Nanobody variants against a hemerythrin-like protein

The target was a hemerythrin-like domain-containing protein from Pseudomonadota, or possibly one domain of it, with this sequence: MTPIRDYMSGDHRRCDDLFAAVEQSLAQPDPALPAQLFADFCQATLAHFQAEEETLFPAFEQATGIRMGPTQMMRLEHVQMRSLMDEARQALAAGDQDDYLGAAETLLILMQQHNLKEENVLYPMCDEHLAGHAGELLPLLQKTTGSAQS

The starting nanobody had this sequence: QLQLVETGGGLVKPGGSLRLSCVVSGFNVSMAPFAWVRQAPGKELEWVSTILDLFAFSYYEDSVRGRFTISTDNAKNTLYLQMSSLKPEDTAVYYCARDRNFLSRDPEGFDPWGQGTQVTVSS

Folding the sequences together gives this model.
């Protein structure tokens, strides 16, 4: 049973879908639509990072004693992803589609590689090491990630 | 179904080197932590090393750090343990295993296991 992996991977799908909606909006005539959809994507993604950084990663680190391993790498990648999200947001606000596409392509690659590491390795390890705590952790993760959906 | 097959064991003199191989079937070796675990005669199972290939991390038990290197070859889906500066204390059956409880080092956290390969370090 992998409740942490199942939930957090599903939240990755939610963020992926929001990113895809931005990409689809670029072919449409409304120039304000991509910026709004990108803000929605950022809100969802930042809530996902917050759930990990404030709840999931600290719980894993406490249970394993490993603070300079997978969770530290994921935090560093979150910093990189936040920077790319800021670049993309600013490019959309400036109407600079070439800068947006450059930042967005880099962000997509990083996000896919990041999610691969979490979904196949880190989240299953969380389920193994936090099995007795899923009843406490899942509601907190759901609350934090769900705050971006309201 | 995940299956693990070790090869490369044998007799080696103290100070010598040996490379163990573990062919992984039914699962991508880069997508989970994999370990080498050993059992010396009359002793409990002892964790040796774990690789977390997708993160490029390798972890070692203190007594083998600097002498052993864990690695993978993703094209062959194979896990390796390069052993150097071998000591009589390294004599054991060596197993590769999936490290399900990642670095807990409890024997129950390794599943599935390979069949094992004997390493004997002797004059």
């Amino acid at each position: 049973m992998t409740p942490i992996r199942d939930y957090m991977s599903g939240d990755h799908r939610r963020c992926d879908d929001l990113f895809a909606a931005v990409e689809q909006s670029l072919a449409q005539p409304d120039p304000a639509l991509p910026a709004q959809l990108f803000a929605d994507f950022c809100q969802a993604t930042l809530a996902h990072f917050q759930a990990e950084e404030e709840t999931l990663f600290p719980a894993f680190e406490q249970a394993t004693g490993i603070r300079m391993g997978p969770t530290q790498m994921m935090r560093l990648e979150h910093v990189q992803m936040r920077s790319l999200m800021d670049e993309a947001r600013q490019a959309l606000a400036a109407g600079d589609q070439d800068d947006y596409l450059g930042a967005a392509e880099t962000l997509l690659i990083l996000m896919q590689q990041h999610n691969l590491k979490e979904e196949n390795v880190l989240y299953p390890m969380c389920d193994e090491h936090l099995a007795g705590h899923a009843g406490e952790l899942l509601p907190l993760l759901q609350k934090t990630t769900g705050s971006a959906q309201s | 179904q995940l299956q693990l097959v070790e090869t490369g064991g044998g007799l080696v003199k103290p100070g010598g080197s040996l490379r163990l191989s573990c062919v992984v079937s039914g699962f991508n070796v880069s997508m989970a932590p994999f370990a080498w675990v050993r059992q010396a005669p009359g002793k409990e199972l002892e964790w040796v090393s774990t690789i977390l290939d997708l993160f490029a991390f390798s972890y070692y038990e203190d007594s083998v750090r600097g002498r052993f290197t864990i690695s993978t070859d993703n094209a062959k889906n194979t896990l390796y343990l390069q052993m150097s500066s071998l000591k009589p204390e390294d004599t054991a059956v060596y197993y590769c295993a999936r490290d399900r409880n990642f670095l807990s080092r409890d024997p129950e956290g390794f599943d599935p296991w390979g069949q094992g390969t004997q390493v004997t370090v002797s004059s």

The site was largely helical and nonpolar. Target helices supplied F60, T64, P70, M73, M74, L116, V121, L122 and M125, along with the more polar K117, N120, E128 and H129, while a loop supplied I66, M68 and G69. Numbering runs sequentially along each chain and follows no antibody scheme.

The starting binder engaged the site with all three complementarity-determining regions (CDRs): M31 in CDR1; L52, L54, F55 and F57 in CDR2; and R100, F102 and L103 in CDR3. Its R100 formed a salt bridge with target E128. All structures and outcomes described here were computed predictions, and none was measured.

Step 1. When L to D at position 52 was introduced, the predicted complex was far weaker. Binder L52, in CDR2, had rested against target V121, whereas the variant could not be placed reliably on the target. A likely reason was the cost of stripping water from a carboxylate beside a nonpolar surface. Leucine was retained.

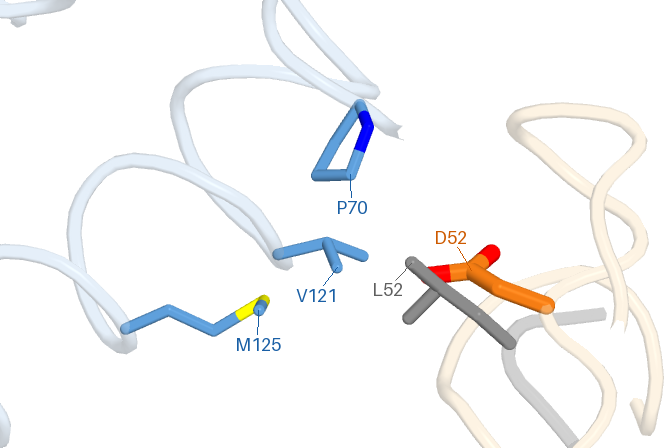
L to D at binder position 52, with the old side chain in gray, the new one in orange, and target P70, V121 and M125 in blue. Only one of the repeated predictions is pictured each time, with dashes for its possible hydrogen bonds; some don't hold up in repeat predictions, and the text doesn't count them.

Step 2. The next mutation was F to L at position 55, and the resulting binder was predicted to be much looser than the best design so far. In CDR2, F55 had spanned target P70, M73, M74, K117 and V121. With leucine, no dependable binding arrangement emerged, suggesting that hydrophobicity alone could not replace the broad, flat ring. F55 stayed.

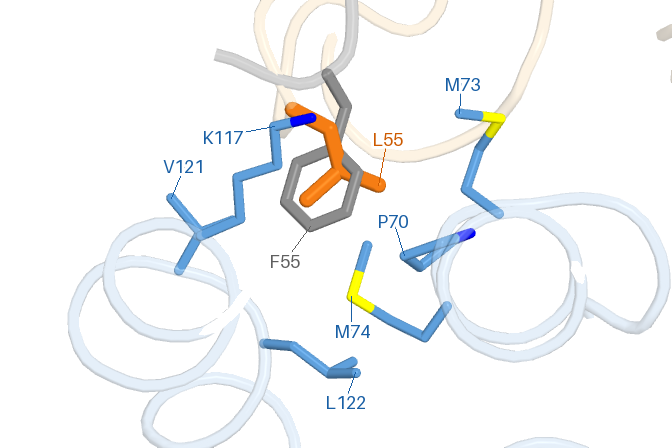
F to L at binder position 55, with target P70, M73, M74, K117, V121 and L122.

Step 3. L to K at position 103 was expected to leave binding about as it was. This CDR3 leucine had lain against target I66, which lysine only grazed. New contacts elsewhere may have compensated: binder L52, Y59 and F102 packed against target M125, I66 and H129, respectively. The mutation was not kept.

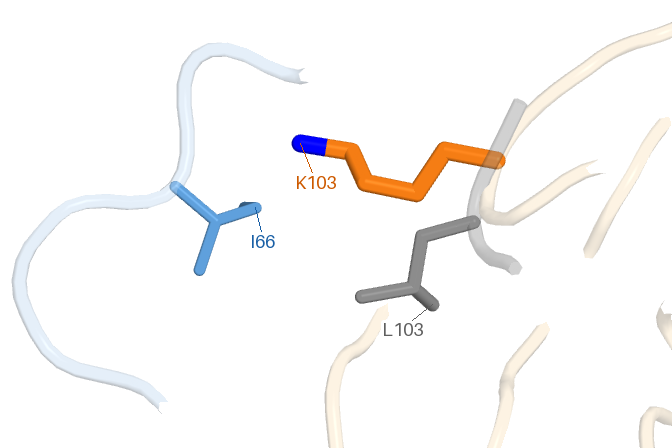
L to K at binder position 103, with target I66.

Step 4. With M to L at position 31 and A to N at position 56, the modelled complex was about as tight as before. Leucine in CDR1 met target N120 just as the similarly nonpolar methionine had, and neither residue at CDR2 position 56 made a lasting contact. Binder R98 gained a salt bridge to target E128, and binder R100 a backbone hydrogen bond to target H129, without evident benefit. Neither mutation was carried forward.

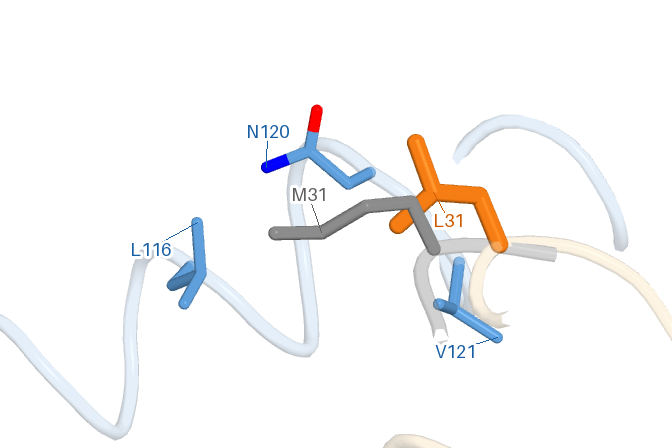
M to L at binder position 31, with target L116, N120 and V121.

Step 5. N to R at position 101 was evaluated, and it gave a far tighter predicted binder than the best design so far. The CDR3 asparagine had only brushed target E128 and H129. Arginine lay against both and hydrogen-bonded to the backbone of E128, so its longer reach probably helped it engage this polar part of the site. The variant became the best design so far.

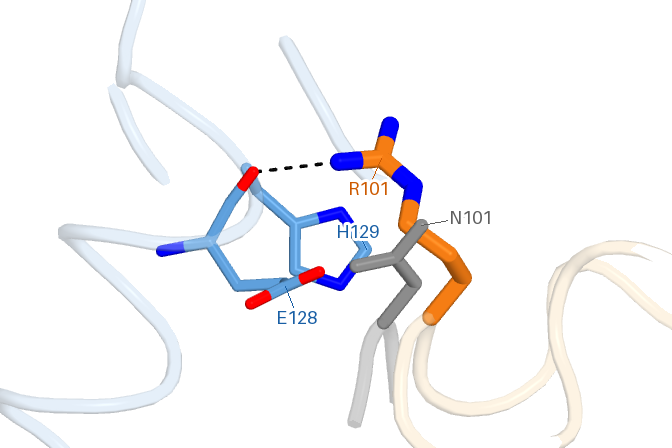
N to R at binder position 101, with target E128 and H129.

Step 6. F to T at position 102 was expected to weaken binding greatly. The CDR3 ring had covered target I66, P70 and M125. Threonine kept only M125, although it made a backbone hydrogen bond to target H129. CDR2 was affected too: F57 lost target P70 and M73, and L52 traded target V121 for M125. The small polar residue apparently could not stand in for the ring, and it was rejected.

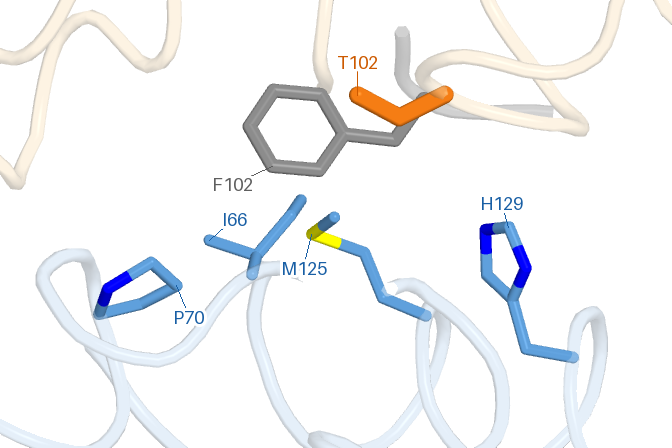
F to T at binder position 102, with target I66, P70, M125 and H129.

Step 7. When A to D at position 56 and L to G at position 103 were introduced, the predicted complex was tighter. D56 skimmed target M73, where alanine had made no stable contact, and G103 replaced leucine's packing against target I66 with a light touch on T64 and I66. Elsewhere, binder L52 gained target P70 and M125, binder F57 exchanged target M73 for I66, and binder L54 lost target L116. Removing the leucine side chain may have let CDR2 settle differently, though this step did not separate the mutations. Both were carried forward.

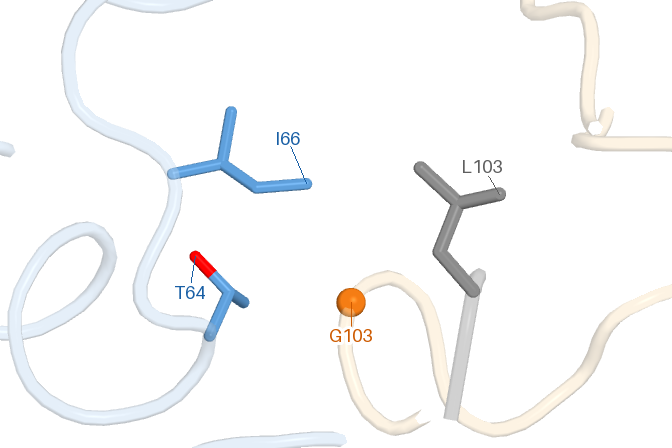
L to G at binder position 103, with target T64 and I66.

Step 8. The pair evaluated next was G to L at position 103 and G to D at position 109, and the binder was predicted to be far looser than the best design so far. Leucine again pressed against target I66, while position 109, also in CDR3, had no persistent contact in either form. Binder P33, L52 and F102 lost target M125, P70 and T64, respectively. Bulk at 103 or an altered loop shape at 109 could have been responsible, and both glycines stayed.

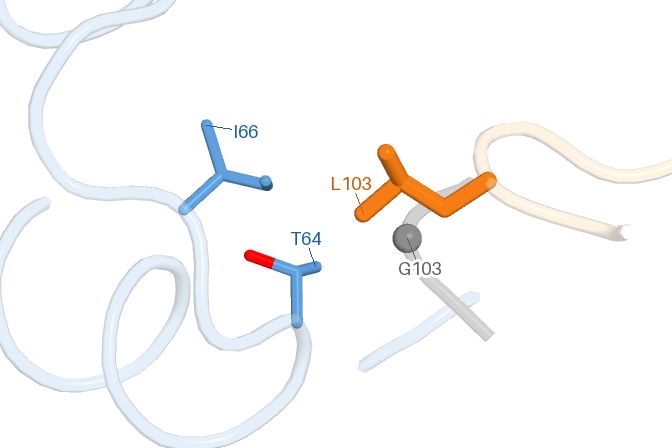
G to L at binder position 103, with target T64 and I66.

Step 9. S to V at position 30, together with F to W at position 55, was expected to weaken binding sharply. Position 30 in CDR1 made no sustained contact before or after. Tryptophan kept all of phenylalanine's partners and also reached target L122, so the contacts did not explain the loss. The larger ring may have fitted poorly, or valine may have disturbed CDR1. The pair was dropped.

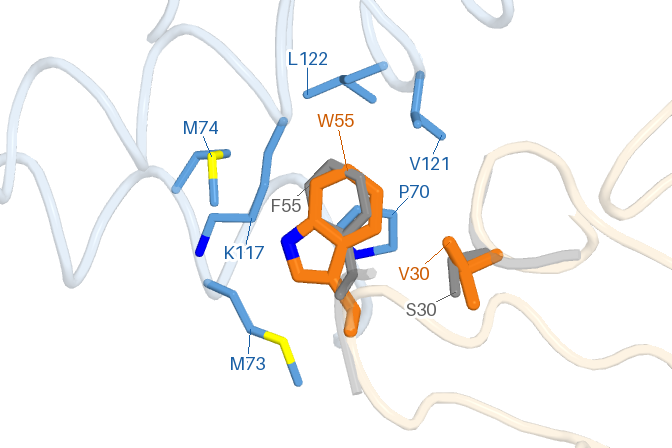
F to W at binder position 55 and S to V at position 30, with target P70, M73, M74, K117, V121 and L122.

Step 10. With L to V at position 52 and F to Y at position 102, the computed complex was much weaker. Binder L52 had contacted target P70, V121 and M125, but the shorter valine scarcely reached V121. Binder F102 had by now been nestled among target F60, T64, I66, P70 and M125. Tyrosine lay instead against target V121, P124 and M125, without the backbone hydrogen bond to H129. Its hydroxyl may have been unwelcome in the mostly nonpolar patch, although valine could also have caused the loss. Neither was kept.

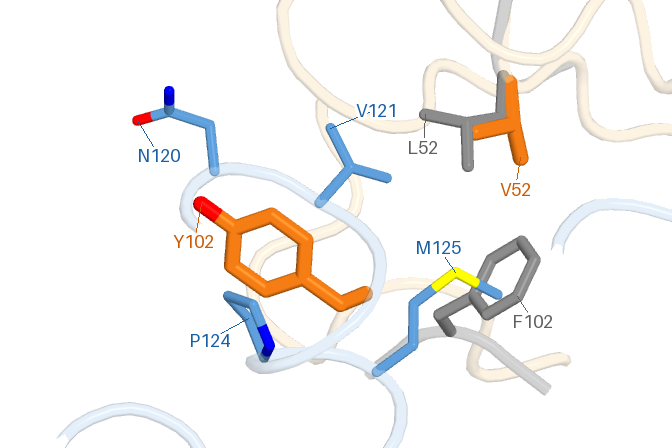
F to Y at binder position 102 and L to V at position 52, with the old binder laid onto the new pose and target N120, V121, P124 and M125 drawn.

Step 11. L to I at position 54 and R to G at position 101 were evaluated together, giving a tighter predicted binder than the best design so far. In CDR2, isoleucine kept leucine's contact with target K117 and added V121, perhaps because its branching suited that surface. Binder R101 had by this stage only a glancing contact with target H129, as did glycine, which may explain why arginine had become dispensable. Binder F102 lost its backbone hydrogen bond to that histidine. Neither mutation could be credited alone, and both were carried forward.

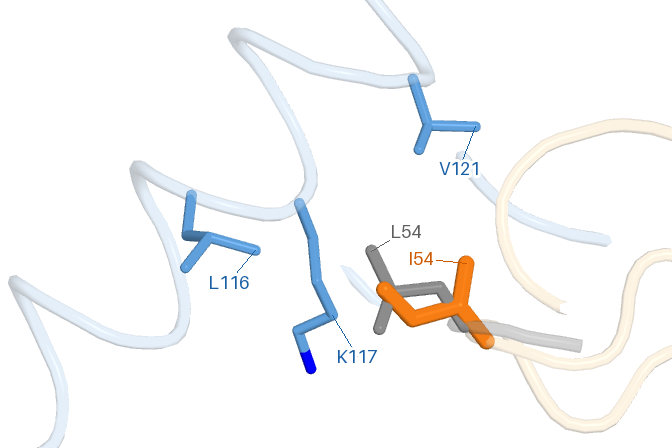
L to I at binder position 54, with target L116, K117 and V121.

Step 12. G to L at position 103, on its own, was expected to weaken binding greatly. Where glycine had hardly met target T64 and I66, leucine packed against I66 and M125, and binder F102 regained its backbone hydrogen bond. However, binder L52 shifted from target P70 to V121, while binder M31 and P33 lost target V121 and M125, respectively. Better local packing seemed to come at the expense of the other loops. Glycine was retained.

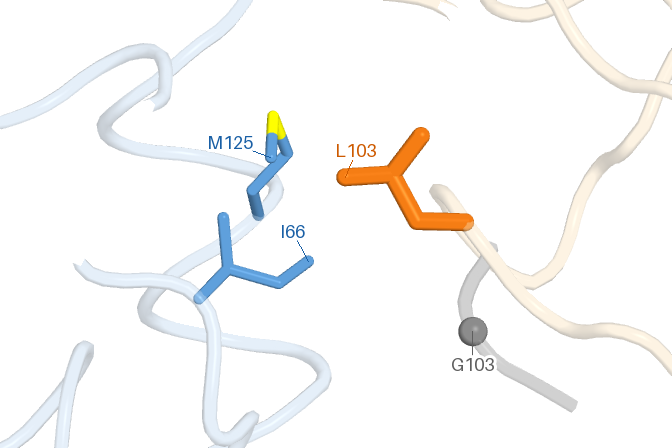
G to L at binder position 103, with the old binder laid onto the new pose and target I66 and M125 drawn.

Step 13. When P to F at position 33 and Y to E at position 59 were introduced, the predicted complex was far weaker. Phenylalanine in CDR1 met target M125 as proline had, but glutamate in CDR2 gave up tyrosine's contact with target I66. Binder L52 left target P70 and M125 for V121, which binder I54 lost. Extra bulk at 33 and a charge near nonpolar I66 were both plausible causes. The pair was set aside.

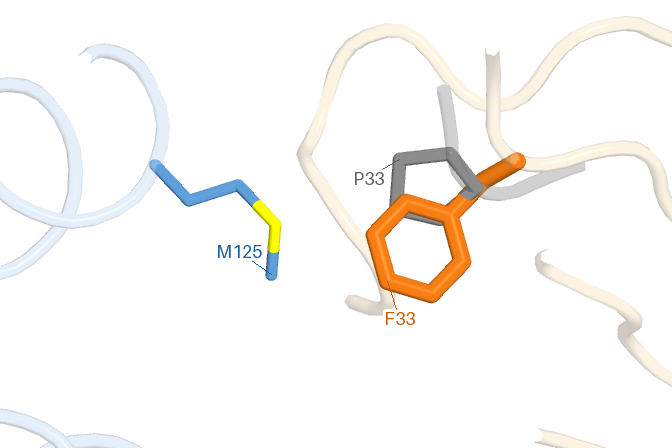
P to F at binder position 33, with target M125.

Step 14. The next mutation was G to Q at position 103, and the modelled binder was much looser than the best design so far. Glutamine turned glycine's faint contact with target I66 into close packing, and binder L52 again moved from target P70 to V121. Since a polar side chain behaved like leucine, the advantage of glycine probably lay in its small size or backbone freedom. G103 stayed.

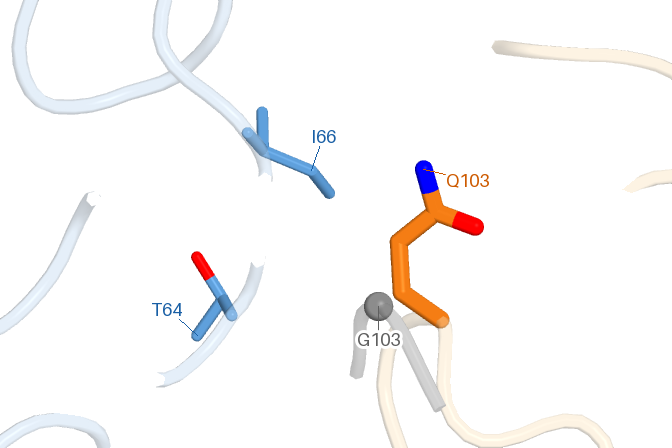
G to Q at binder position 103, with target T64 and I66.

Step 15. D to N at position 56, combined with G to L at position 103, was expected to weaken binding. Asparagine sat more closely against target M73, and leucine against target I66, but binder L52 once more exchanged target P70 for V121, and binder Y59 lost target I66. The penalty was milder than for leucine alone in step 12, hinting that a neutral amide beside the methionine offset part of it. Neither mutation was adopted.

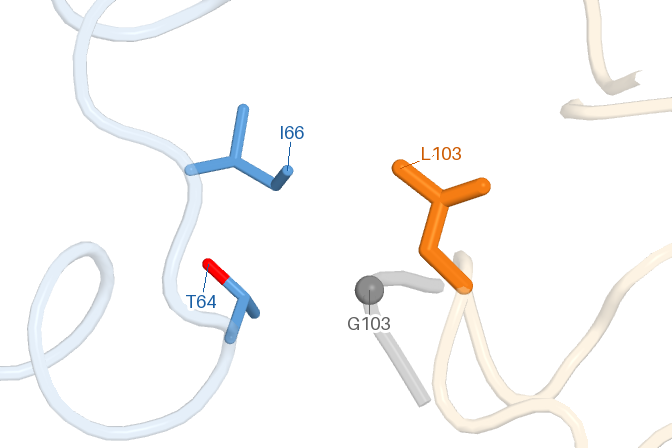
G to L at binder position 103, with target T64 and I66.

Step 16. With Y to L at position 59 and F to W at position 102, the computed complex was much weaker. Leucine only grazed target I66, on which tyrosine had rested. Tryptophan kept target I66, P70 and M125 but lost F60 and T64, and binder L52 slipped from target P70 to V121. The indole may have been too large to sit as phenylalanine did, though its effect was not isolated. Both mutations were discarded.

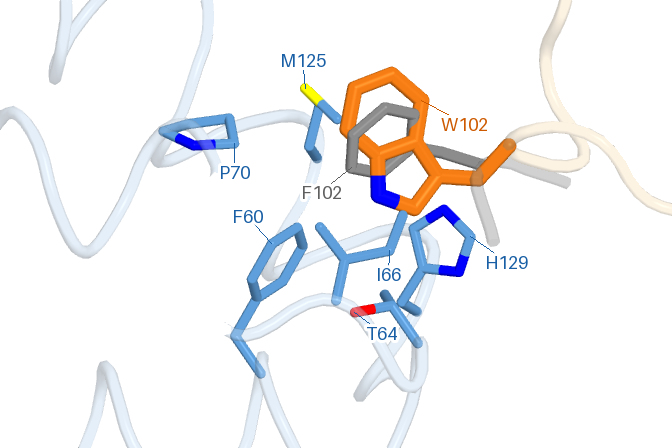
F to W at binder position 102, with target F60, T64, I66, P70, M125 and H129.

Step 17. M to F at position 31 and I to Y at position 54 were evaluated, and the binder was predicted to be far looser than the best design so far. F31 preserved the contacts with target N120 and V121, while Y54 kept target K117 and V121 and added L116. Across the interface, however, binder F57 lost target I66 and M68, and binder Y59 also lost I66. One or both new rings may have tilted the binder away from that target loop. Neither was kept.

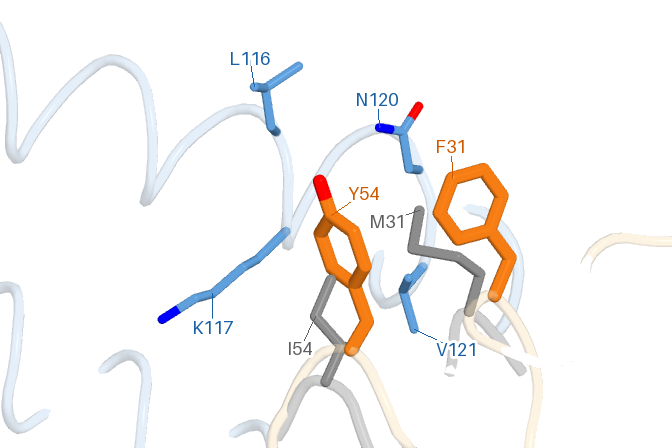
I to Y at binder position 54 and M to F at position 31, with target L116, K117, N120 and V121.

Step 18. Y to M at position 59 was expected to leave binding essentially unchanged. Methionine lay against target I66 as tyrosine had, suggesting that this contact needed nonpolar reach more than an aromatic ring. Tyrosine was retained.

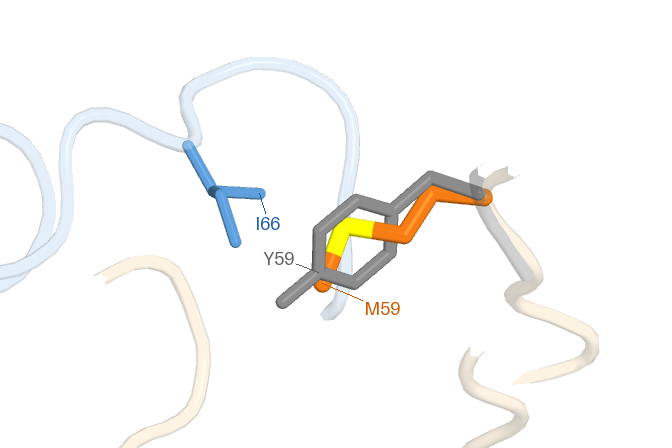
Y to M at binder position 59, with target I66.

The best design overall was that of step 11, which had a confidently modelled interface and was predicted to bind far better than the start. It carried L to I at position 54, A to D at position 56, N to G at position 101 and L to G at position 103.

Its sequence was: QLQLVETGGGLVKPGGSLRLSCVVSGFNVSMAPFAWVRQAPGKELEWVSTILDIFDFSYYEDSVRGRFTISTDNAKNTLYLQMSSLKPEDTAVYYCARDRGFGSRDPEGFDPWGQGTQVTVSS

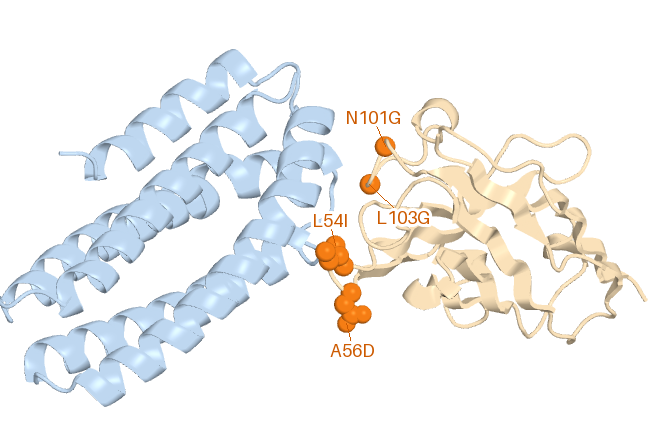
The whole final complex, with the target in pale blue, the binder in pale orange and the side chains that differ from the start as orange spheres.

For this target, the predictions favored a nonpolar binder surface built around two phenylalanines: F55 against target P70, M73, M74, K117 and V121, and F102 against target F60, T64, I66, P70 and M125. Medium-sized aliphatic residues supported them, with binder L52 on target P70 and M125 and binder I54 on target K117 and V121. Binder F57 and Y59 covered the target loop around I66, with methionine serving about as well at 59. In CDR1, M31 met target N120 and V121 and P33 met target M125, while binder R100 supplied the salt bridge to target E128.

In the final setting, the predictions favored glycine at binder position 103, apparently because it let the other loops seat well. Arginine at 101 helped in the starting design but was later dispensable. The changes to avoid were a negative charge at 52, smaller replacements for either phenylalanine, and a bulky side chain in place of G103. Larger rings at 55 or 102 and new rings at 31, 33 or 54 also fared poorly, although they were tested only in paired mutations. Predicted binding appeared to depend more on how the loops fitted together than on the contacts gained by any one side chain.